The target is a transcriptional repressor from Muribaculaceae.

Target sequence: MIKTDRNRLHYRLSEADIRPSMQRLAILEYINSCYCHPTADEVYSELVKEHPTLSRTTVFSSLKLLSEKGLVNNIDISSDSTRYDAADRQPHGHFMCKECRRIFDITLDMSSLRLPDEYVCNNVNVFFKGICPECNQNISTTTK

Starting antibody Fv, numbered sequentially along each chain: VH: QITLKESGPTLVKPTQTLTLTCTVSGFSLTSYDMHWIRQPPGKALEWLGVIDGEDDKLYNAAFMSRLTITKDNSKNQVVLTMNNMDPVDTATYYCARPISKDDGFAYWGQGTLVTVSS VL: DIQMTQSPSSLSASVGDRVTITCKASQDIRKALAWYQQKPGKAPKLLIYDATKRVTGVPDRFSGSGYGTDFTFTISSLQPEDIATYFCQQYGDFPLTFGQGTKLEIK

Backbone model:
């Protein structure tokens, strides 16, 4: 994965007809560099360290705008707060562990998924829920 | 000194559009988020939406289809527009500002009661 | 949406009593919680923000505690002027949501 390139991300904002700002660029940079699937609150909590004038309103509204313009993807795998992913990553599924609540990227063969031609598909999301390998090991382990 | 004051009609008929103006002083609308909140008589407060210093907006999904918030920084005014009013929308409407960025609302207007009836 | 469950819904106490009101969030909001006092016909008055921080000018008898989902508001020694309705409010996620309130009366 190419590390965040500020010039490339600045161009993507302009291409999507979004007025670039330092705050919008910082949010997009964070999402593109983070593989942790953050909520908007987690994005805010990290970015306010470097951007003390940043408000929660700006983070939430910027992520909404970036999602509407296709620059980030919403991960709505549970009823909890929406999580976010960079839109220019390779197509993949998401797995949520019921034990640790972490979300993992899962490489899938997406080529067999198709929609009838008369539908316009804007987004495809594949979600799994279960027990991750790490938690499954912990559940089955008694002593070593 | 920081002040907020709501102004607009106090009586509207069902299906009409409500327009309320919040006039502020003592701070710049480019530096603070401005919120609209309402309180039906005898009920809990309901958050309607927010406009930030760069004119980005968030709306409560329950009202999003009929709600618009705008502002004019040079006039120190924030405007709430709410279409298709119904008697259940009878409430006291407030504008409010946080202390700073992401804390409680320290500054409230006095509120204006809007009654929706035939 | 984050639901705020406040208890009790009403409370009667004597002057000098310790009063405790609780608020529970349906999701973790860390410290993003405020407490308000509202008297009839008036706008809410902010007392506590960030769960524990008292607004300048608010008397020491008002305090807040909690983190995550469970929050407590306390009046250490109730005064006659404290008759009001008290609300919690979360600002950890949008939409912002309020508790239903606790109506406090003096016996």
């Amino acid at each position: 994965m190419i590390k965040t390139d500020r010039n490339r991300l600045h161009y993507r904002l302009s291409e999507a007809d979004i007025r670039p700002s330092m705050q919008r660029l910082a949010i997009l940079e964070y999402i593109n560099s983070c593989y942790c699937h953050p909520t908007a609150d987690e994005v805010y909590s990290e970015l306010v360290k470097e951007h003390p004038t940043l408000s929660r309103t700006t983070v939430f509204s910027s992520l909404k705008l970036l999602s509407e313009k296709g620059l980030v993807n919403n991960i709505d795998i549970s009823s909890d707060s929406t999580r976010y992913d960079a839109a220019d990553r390779q197509p993949h599924g998401h797995f949520m562990c019921k034990e640790c609540r972490r979300i993992f990227d899962i490489t899938l063969d997406m080529s067999s998924l198709r929609l009838p031609d008369e539908y316009v598909c804007n987004n495809v999301n594949v979600f799994f829920k279960g027990i991750c390998p790490e938690c499954n090991q912990n559940i089955s382990t008694t002593t070593k | 000194q920081i002040t907020l004051k709501e102004s607009g009609p106090t009586l509207v008929k069902p299906t009409q559009t409500l327009t309320l103006t919040c006039t502020v002083s003592g701070f710049s609308l480019t530096s603070y988020d401005m919120h609209w909140i309402r309180q039906p008589p005898g009920k809990a407060l309901e958050w309607l939406g927010v406009i930030d210093g760069e004119d980005d907006k968030l709306y409560n999904a329950a009202f999003m289809s009929r709600l618009t918030i705008t502002k004019d920084n040079s006039k120190n005014q924030v405007v709430l527009t709410m279409n298709n009013m119904d008697p259940v929308d009878t409430a006291t409407y407030y504008c409010a500002r946080p202390i700073s960025k992401d804390d409680g609302f320290a500054y409230w207007g006095q509120g204006t009661l809007v009654t929706v009836s035939s | 949406d984050i639901q705020m469950t406040q208890s009790p819904s009403s409370l009667s106490a004597s002057v000098g009593d310790r009063v405790t009101i609780t608020c529970k969030a349906s999701q973790d909001i860390r410290k993003a919680l405020a407490w308000y006092q509202q008297k009839p016909g008036k706008a809410p008055k902010l007392l506590i923000y960030d769960a524990t921080k008292r607004v300048t000018g608010v008397p020491d008898r008002f305090s807040g505690s909690g983190y995550g989902t469970d929050f407590t508001f306390t009046i250490s020694s109730l005064q006659p002027e404290d008759i009001a309705t008290y609300f919690c409010q979360q600002y950890g996620d949008f939409p912002l949501t309020f508790g239903q309130g606790t109506k406090l009366e003096i016996k």

All structures and outcomes described here are computed predictions, and none has been tested experimentally.

## Variant 1: both CDR3 loops

Heavy-chain K101W+D102V is combined with light-chain D93L+F94S. The original heavy-chain pair contacts target P52, S55 and R56, and the light-chain pair contacts target T57, F60 and S81. The predicted verdict is strongly detrimental, so the starting design remains the incumbent, the best design so far. No reliable binding geometry emerges, and the loss cannot be assigned to any one substitution.

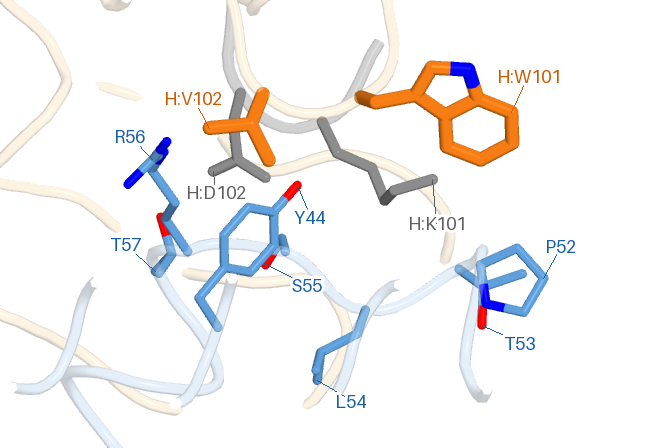
Heavy-chain K101W+D102V is overlaid on the incumbent's pose near target P52, S55 and R56, with old side chains gray, new ones orange and target residues blue. Here and below, any dashes link polar atoms that lie close in one sampled model; the discussion ignores those that don't recur across predictions.

## Variant 2: light-chain position 30

Light-chain R30K replaces an arginine that forms a salt bridge with target D41 and a hydrogen bond with target S45. Predicted engagement remains about steady, and the incumbent stays. Lysine keeps only the salt bridge, suggesting that the hydrogen bond contributes little.

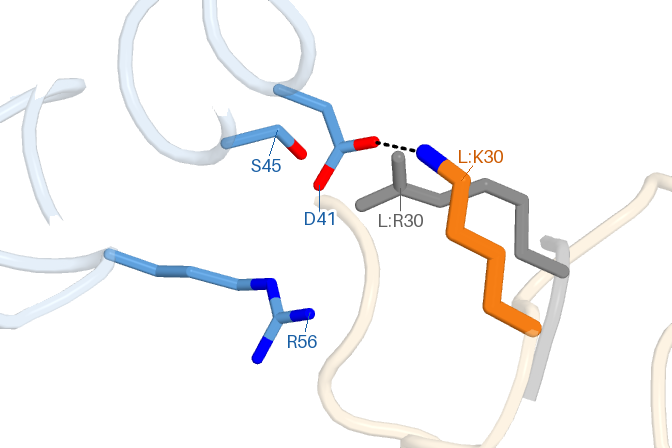
Light-chain R30K is shown with target D41, S45 and R56.

## Variant 3: light-chain position 93

Light-chain D93E lengthens an acidic residue that rests against target F60 and hydrogen-bonds to target S81. The variant is predicted to associate about as readily as the incumbent and is not retained. Glutamate makes the same contacts, so the extra methylene appears merely tolerated.

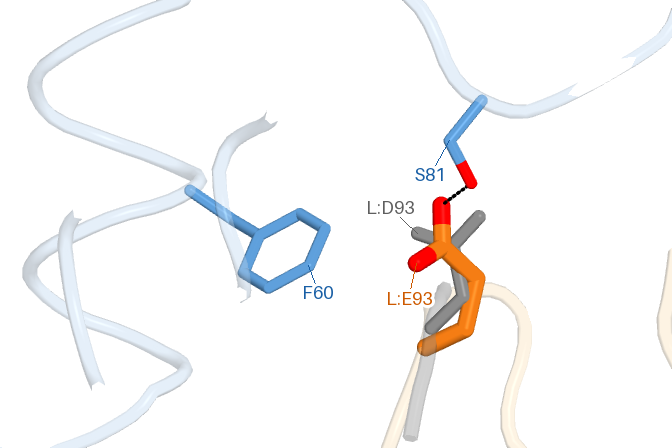
Light-chain D93E is shown with target F60 and S81.

## Variant 4: CDR-L1 and CDR-L3

Light-chain R30N+A32Y+Y91D+G92Y replaces the arginine paired with target D41 and three residues that graze target R56. Our model estimates little change in binding, and the incumbent stands. The salt bridge disappears, but light-chain Y32 lies against target R56, while light-chain Y92 meets target D41 and hydrogen-bonds to R56 through its backbone. These gains may offset the loss.

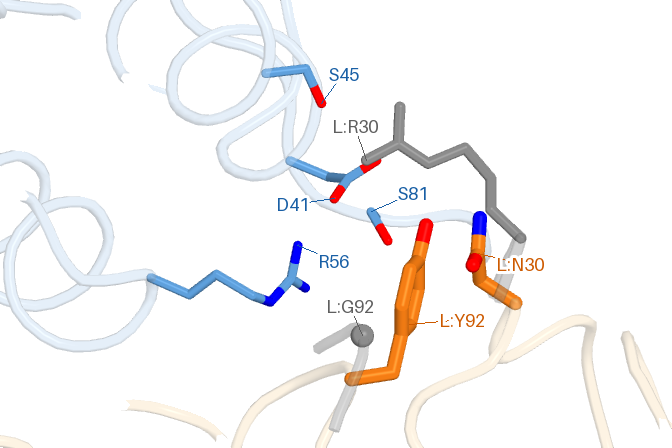
Light-chain R30N+G92Y is shown with target D41, S45 and R56.

## Variant 5: CDR-H2 and both CDR3 loops

Heavy-chain E54T+K57N+K101L accompanies light-chain F94R. Beforehand, heavy-chain E54 pairs with target R19, K57 grazes target S61, and K101 contacts target P52 and S55; light-chain F94 covers target T57 and F60. The computed verdict is strongly detrimental, and the variant is discarded. Its placement is uncertain, although losing both a charge pair and aromatic packing is a plausible cause.

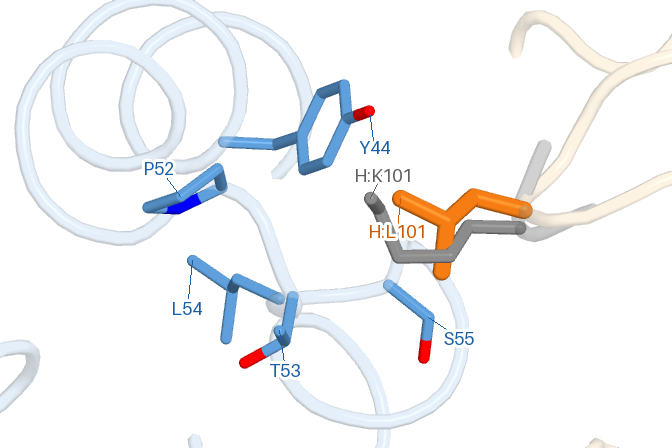
Heavy-chain K101L is overlaid on the incumbent's pose near target P52 and S55.

## Variant 6: CDR-H3 and the light chain

Heavy-chain K101G+D103N joins light-chain R30K+G92L. Heavy-chain K101 bonds to the backbone of target P52 and leans on S55, whereas heavy-chain D103 has no stable partner. Light-chain R30 engages target D41 and S45, and light-chain G92 only skims the surface. Predicted engagement intensifies, and all four substitutions enter the incumbent.

Heavy-chain G101 now just brushes target S55, and heavy-chain N103 remains unpaired. Light-chain K30 keeps the salt bridge to target D41, against which light-chain L92 now packs. Since R30K alone is neutral, the gain probably involves the other substitutions, perhaps through added packing or a more adaptable loop.

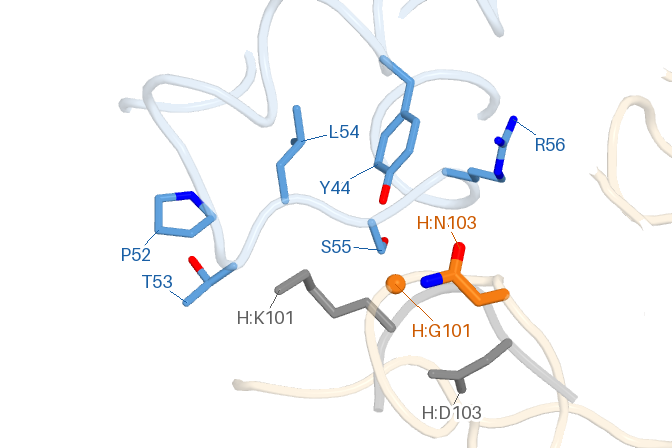
Heavy-chain K101G+D103N is shown with target P52, S55 and R56.

## Variant 7: heavy-chain position 102

Heavy-chain D102E extends an aspartate that lies against target R56 and T57 and hydrogen-bonds to their backbone. The variant is predicted to associate more readily and becomes the incumbent. Glutamate forms a salt bridge with target R56 and both packs against and hydrogen-bonds to target Y44. Heavy-chain G101 and light-chain Y91 gain backbone hydrogen bonds to target R56, and heavy-chain N103 bonds to target T57. The added length likely lets the carboxylate reach the arginine's charge while neighbouring residues settle against its helix.

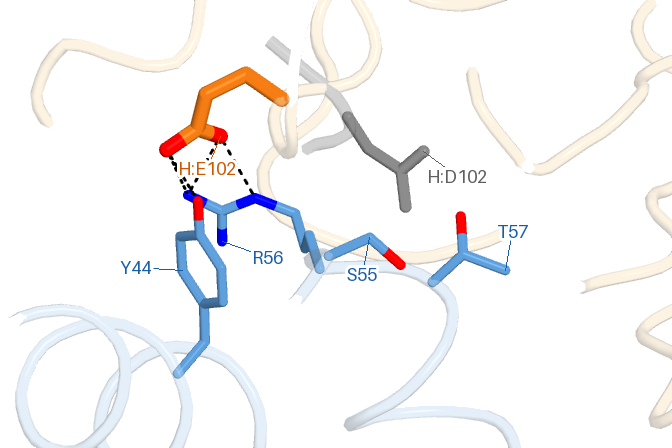
Heavy-chain D102E is shown with target Y44, R56 and T57.

## Variant 8: CDR-H3, CDR-L1 and CDR-L3

Heavy-chain P98G+N103D is paired with light-chain K30R+L92Y. Heavy-chain P98 makes no lasting contact, heavy-chain N103 bonds to target T57, and both light-chain residues meet target D41. Our model estimates diminished binding, so the incumbent is kept. Light-chain R30 adds a salt bridge to target E42, but heavy-chain D103 loses the bond to target T57, G101 its bond to target R56, and E102 its contacts with target Y44. Disturbance of CDR-H3 seems to outweigh the new charge pair.

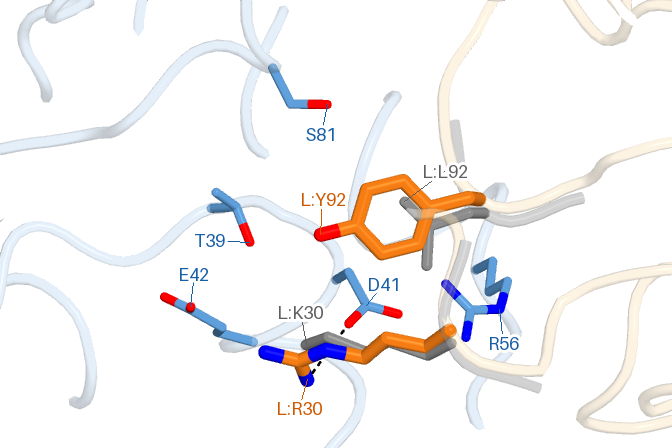
Light-chain K30R+L92Y is shown with target D41, E42 and R56.

## Variant 9: peripheral positions

Heavy-chain M34V+G53S+K57E and light-chain A32L alter residues without firm contacts, although heavy-chain K57 grazes target K64. The predicted verdict is beneficial, and all four are carried forward. The new side chains touch the target lightly at most. Elsewhere, heavy-chain E54 gains hydrogen bonds to target S21 and R24, and light-chain L92 to target R56, while heavy-chain E102 loses its hydrogen bond to target Y44. The benefit may be an indirect adjustment of the loops, with no single substitution identifiable as the cause.

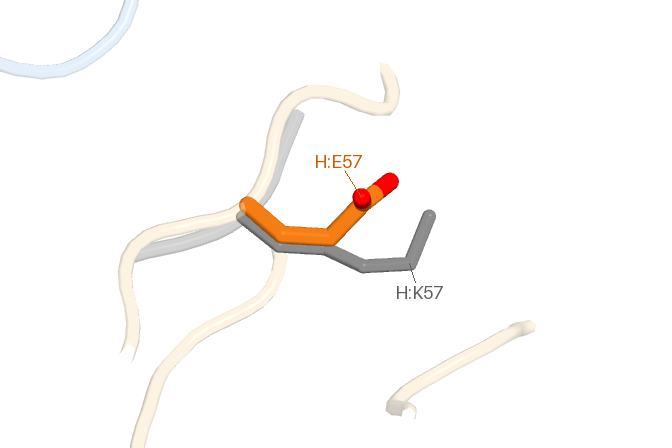
Heavy-chain K57E is shown, with no target residue close enough to draw.

## Variant 10: heavy-chain position 54

Heavy-chain E54K reverses the charge of a residue that hydrogen-bonds to target S21 and, through its backbone, to target R24. Predicted engagement fades sharply, and the incumbent stays. Lysine only brushes target Q23, and CDR-H3 loses contacts with target Y44 and R56. Repulsion from target R19 and R24 probably unsettles the wider interface.

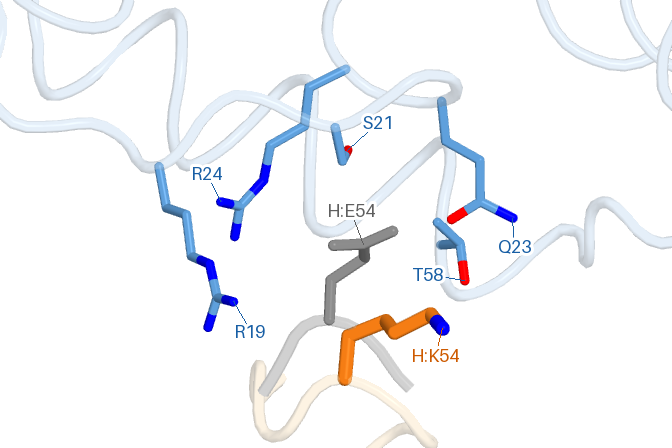
Heavy-chain E54K is shown with target R19, S21, Q23 and R24.

## Variant 11: light-chain position 31

Light-chain K31N removes a lysine with no persistent target contact. The variant is expected to associate about as readily as the incumbent and is not kept. Asparagine is equally unengaged, which likely explains the result; light-chain K30 approaches the similarly charged target R56 without evident cost.

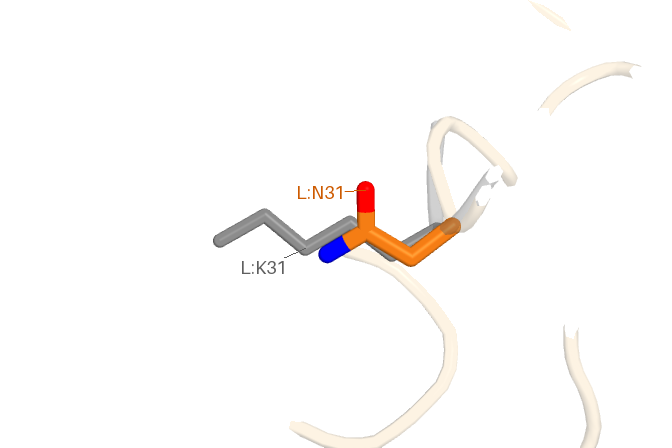
Light-chain K31N is shown, with no target residue in drawing range.

## Variant 12: heavy-chain position 106

Heavy-chain A106E adds a charge where alanine has no stable target partner. Our model estimates essentially unchanged binding, and the incumbent stands. Glutamate also finds no partner, so acidity alone apparently offers nothing here.

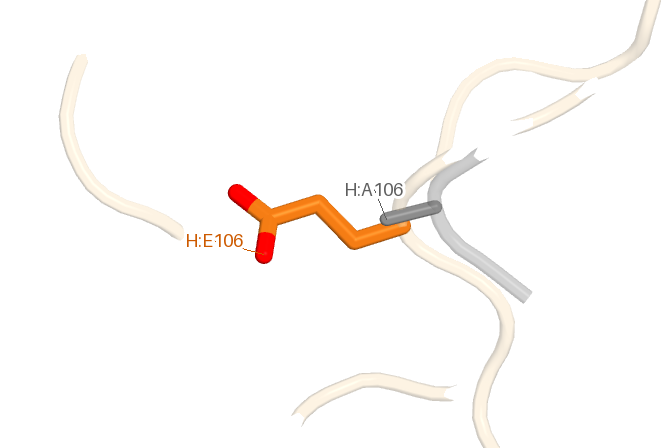
Heavy-chain A106E is shown, with no target residue near enough to include.

## Variant 13: aromatic residues in the heavy chain

Heavy-chain D33S+V50H+L58W+E102Y replaces residues that contact target S55 and T57 (from D33), T57 (from V50), F60 and S61 (from L58), and Y44 and R56 (from E102). The computed verdict is strongly detrimental, and the incumbent is retained. No dependable pose results, so crowding by the larger rings and the loss of acidic contacts remain conjectures.

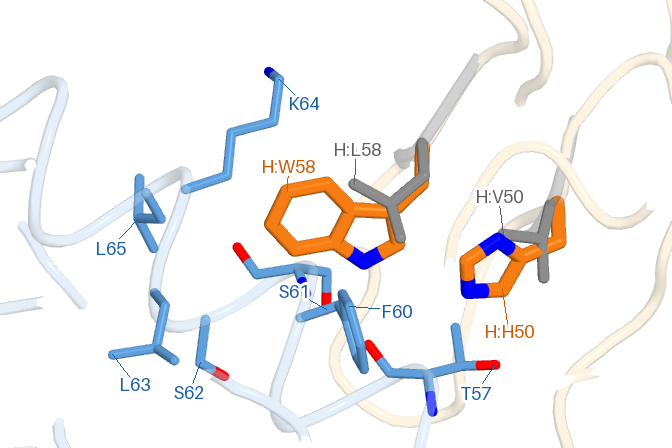
Heavy-chain V50H+L58W is overlaid on the incumbent's pose near target T57, F60 and S61.

## Variant 14: heavy-chain charges

Heavy-chain D33A+E54W+D56R+G101H changes residues that bond, respectively, to target S55 and T57, S21 and R24, R24, and the R56 backbone. Predicted engagement falls steeply, and the variant is dropped. The antibody cannot be placed with confidence. Removing three acids and adding an arginine plausibly conflicts with this arginine-rich surface.

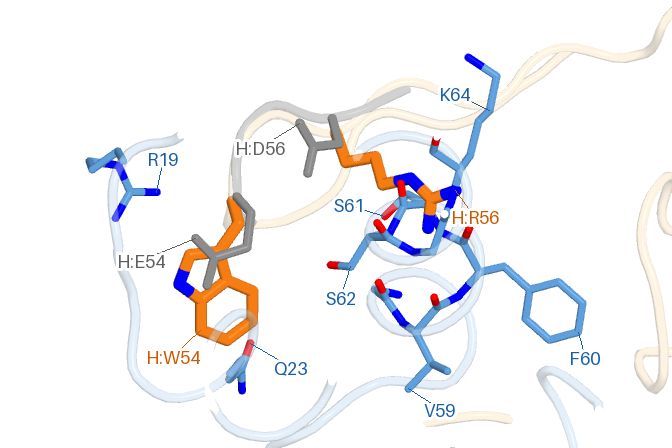
Heavy-chain E54W+D56R is overlaid on the incumbent's pose near target R19, Q23 and S61.

## Variant 15: CDR-H2 and CDR-H3

Heavy-chain V50H+D52Y+L58S+G101S replaces the valine and leucine lying against target T57, F60 and S61, the aspartate bonded to target S61, and the glycine bonded to target R56. The variant is predicted to associate far less readily, leaving the incumbent in place. The antibody shifts: heavy-chain H50 and S58 make no stable contact, and heavy-chain D33 releases target S55 and T57. New hydrogen bonds from heavy-chain Y52 and S101 to target T53 and Y44 apparently cannot replace the original fit against the helix.

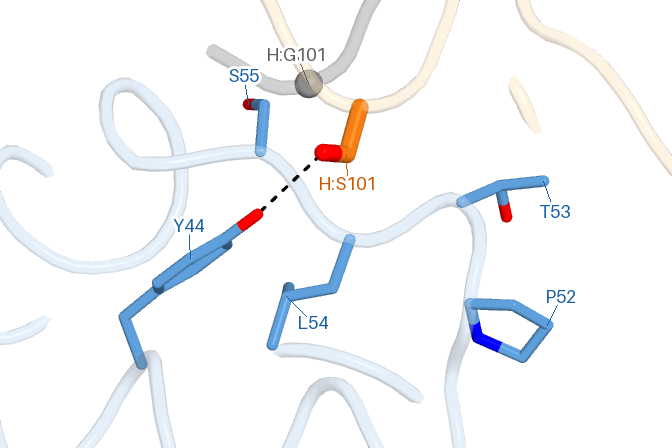
Heavy-chain G101S is shown with target Y44, T53 and S55.

## Variant 16: neutral side chains in both chains

Heavy-chain D33T+E54Q accompanies light-chain Y91F+L92F. The heavy-chain acids bond to target S55, T57, S21 and R24; both light-chain backbones bond to target R56, and light-chain L92 also meets target D41. Our model estimates diminished binding, and the variant is not adopted. Light-chain F92 preserves its position's contacts and heavy-chain Q54 still reaches target S21, but the other hydrogen bonds at these positions disappear, as does the salt bridge from heavy-chain E102 to target R56. A weakened polar network is the likely cause.

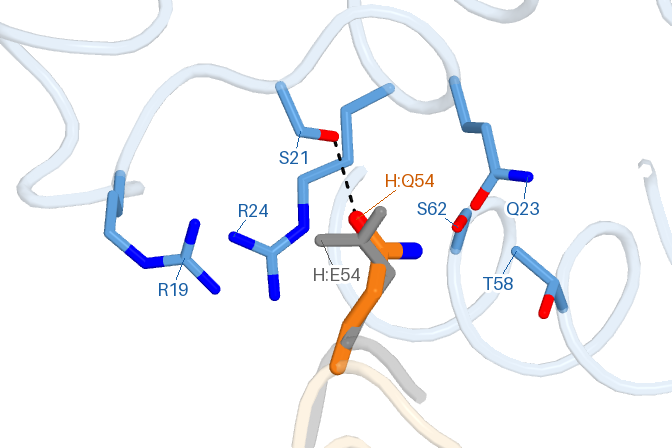
Heavy-chain E54Q is shown with target R19, S21 and R24.

## The resulting design and the target's preferences

Variant 9 is the best design overall, with a confidently modelled interface and predicted binding far better than that of the start. It carries heavy-chain M34V+G53S+K57E+K101G+D102E+D103N and light-chain R30K+A32L+G92L.

Final sequence: VH: QITLKESGPTLVKPTQTLTLTCTVSGFSLTSYDVHWIRQPPGKALEWLGVIDSEDDELYNAAFMSRLTITKDNSKNQVVLTMNNMDPVDTATYYCARPISGENGFAYWGQGTLVTVSS VL: DIQMTQSPSSLSASVGDRVTITCKASQDIKKLLAWYQQKPGKAPKLLIYDATKRVTGVPDRFSGSGYGTDFTFTISSLQPEDIATYFCQQYLDFPLTFGQGTKLEIK

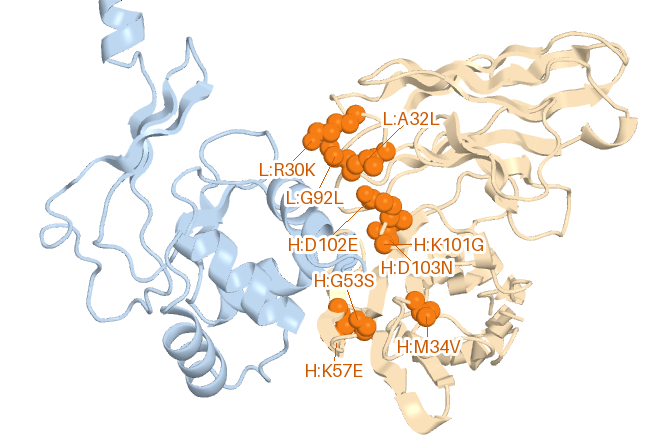
The final complex shows the target in pale blue, the binder in pale orange and side chains that differ from the start as orange spheres.

The predictions favor an acidic heavy-chain surface. Glutamate at position 102 reaches target R56 and Y44, and E54 bonds to target S21 and R24; single substitutions support both choices. Heavy-chain D33, D52 and D56 add bonds to target S55 and T57, S61, and R24, respectively, while heavy-chain G101 and N103 hold target R56 and T57.

The favored design also keeps moderately sized hydrophobic residues at heavy-chain V50 and L58 and an aromatic ring at light-chain F94, against the helix bearing target T57, F60 and S61, although these positions are tested only in combination. Target D41 accepts lysine or arginine at light-chain position 30 and packing from position 92, and the backbones of light-chain 91 and 92 bond to target R56. The predictions disfavor a positive charge at heavy-chain position 54, and combinations that strip the contacting acids, replace the hydrophobic residues on the helix or disturb CDR-H3 around target R56.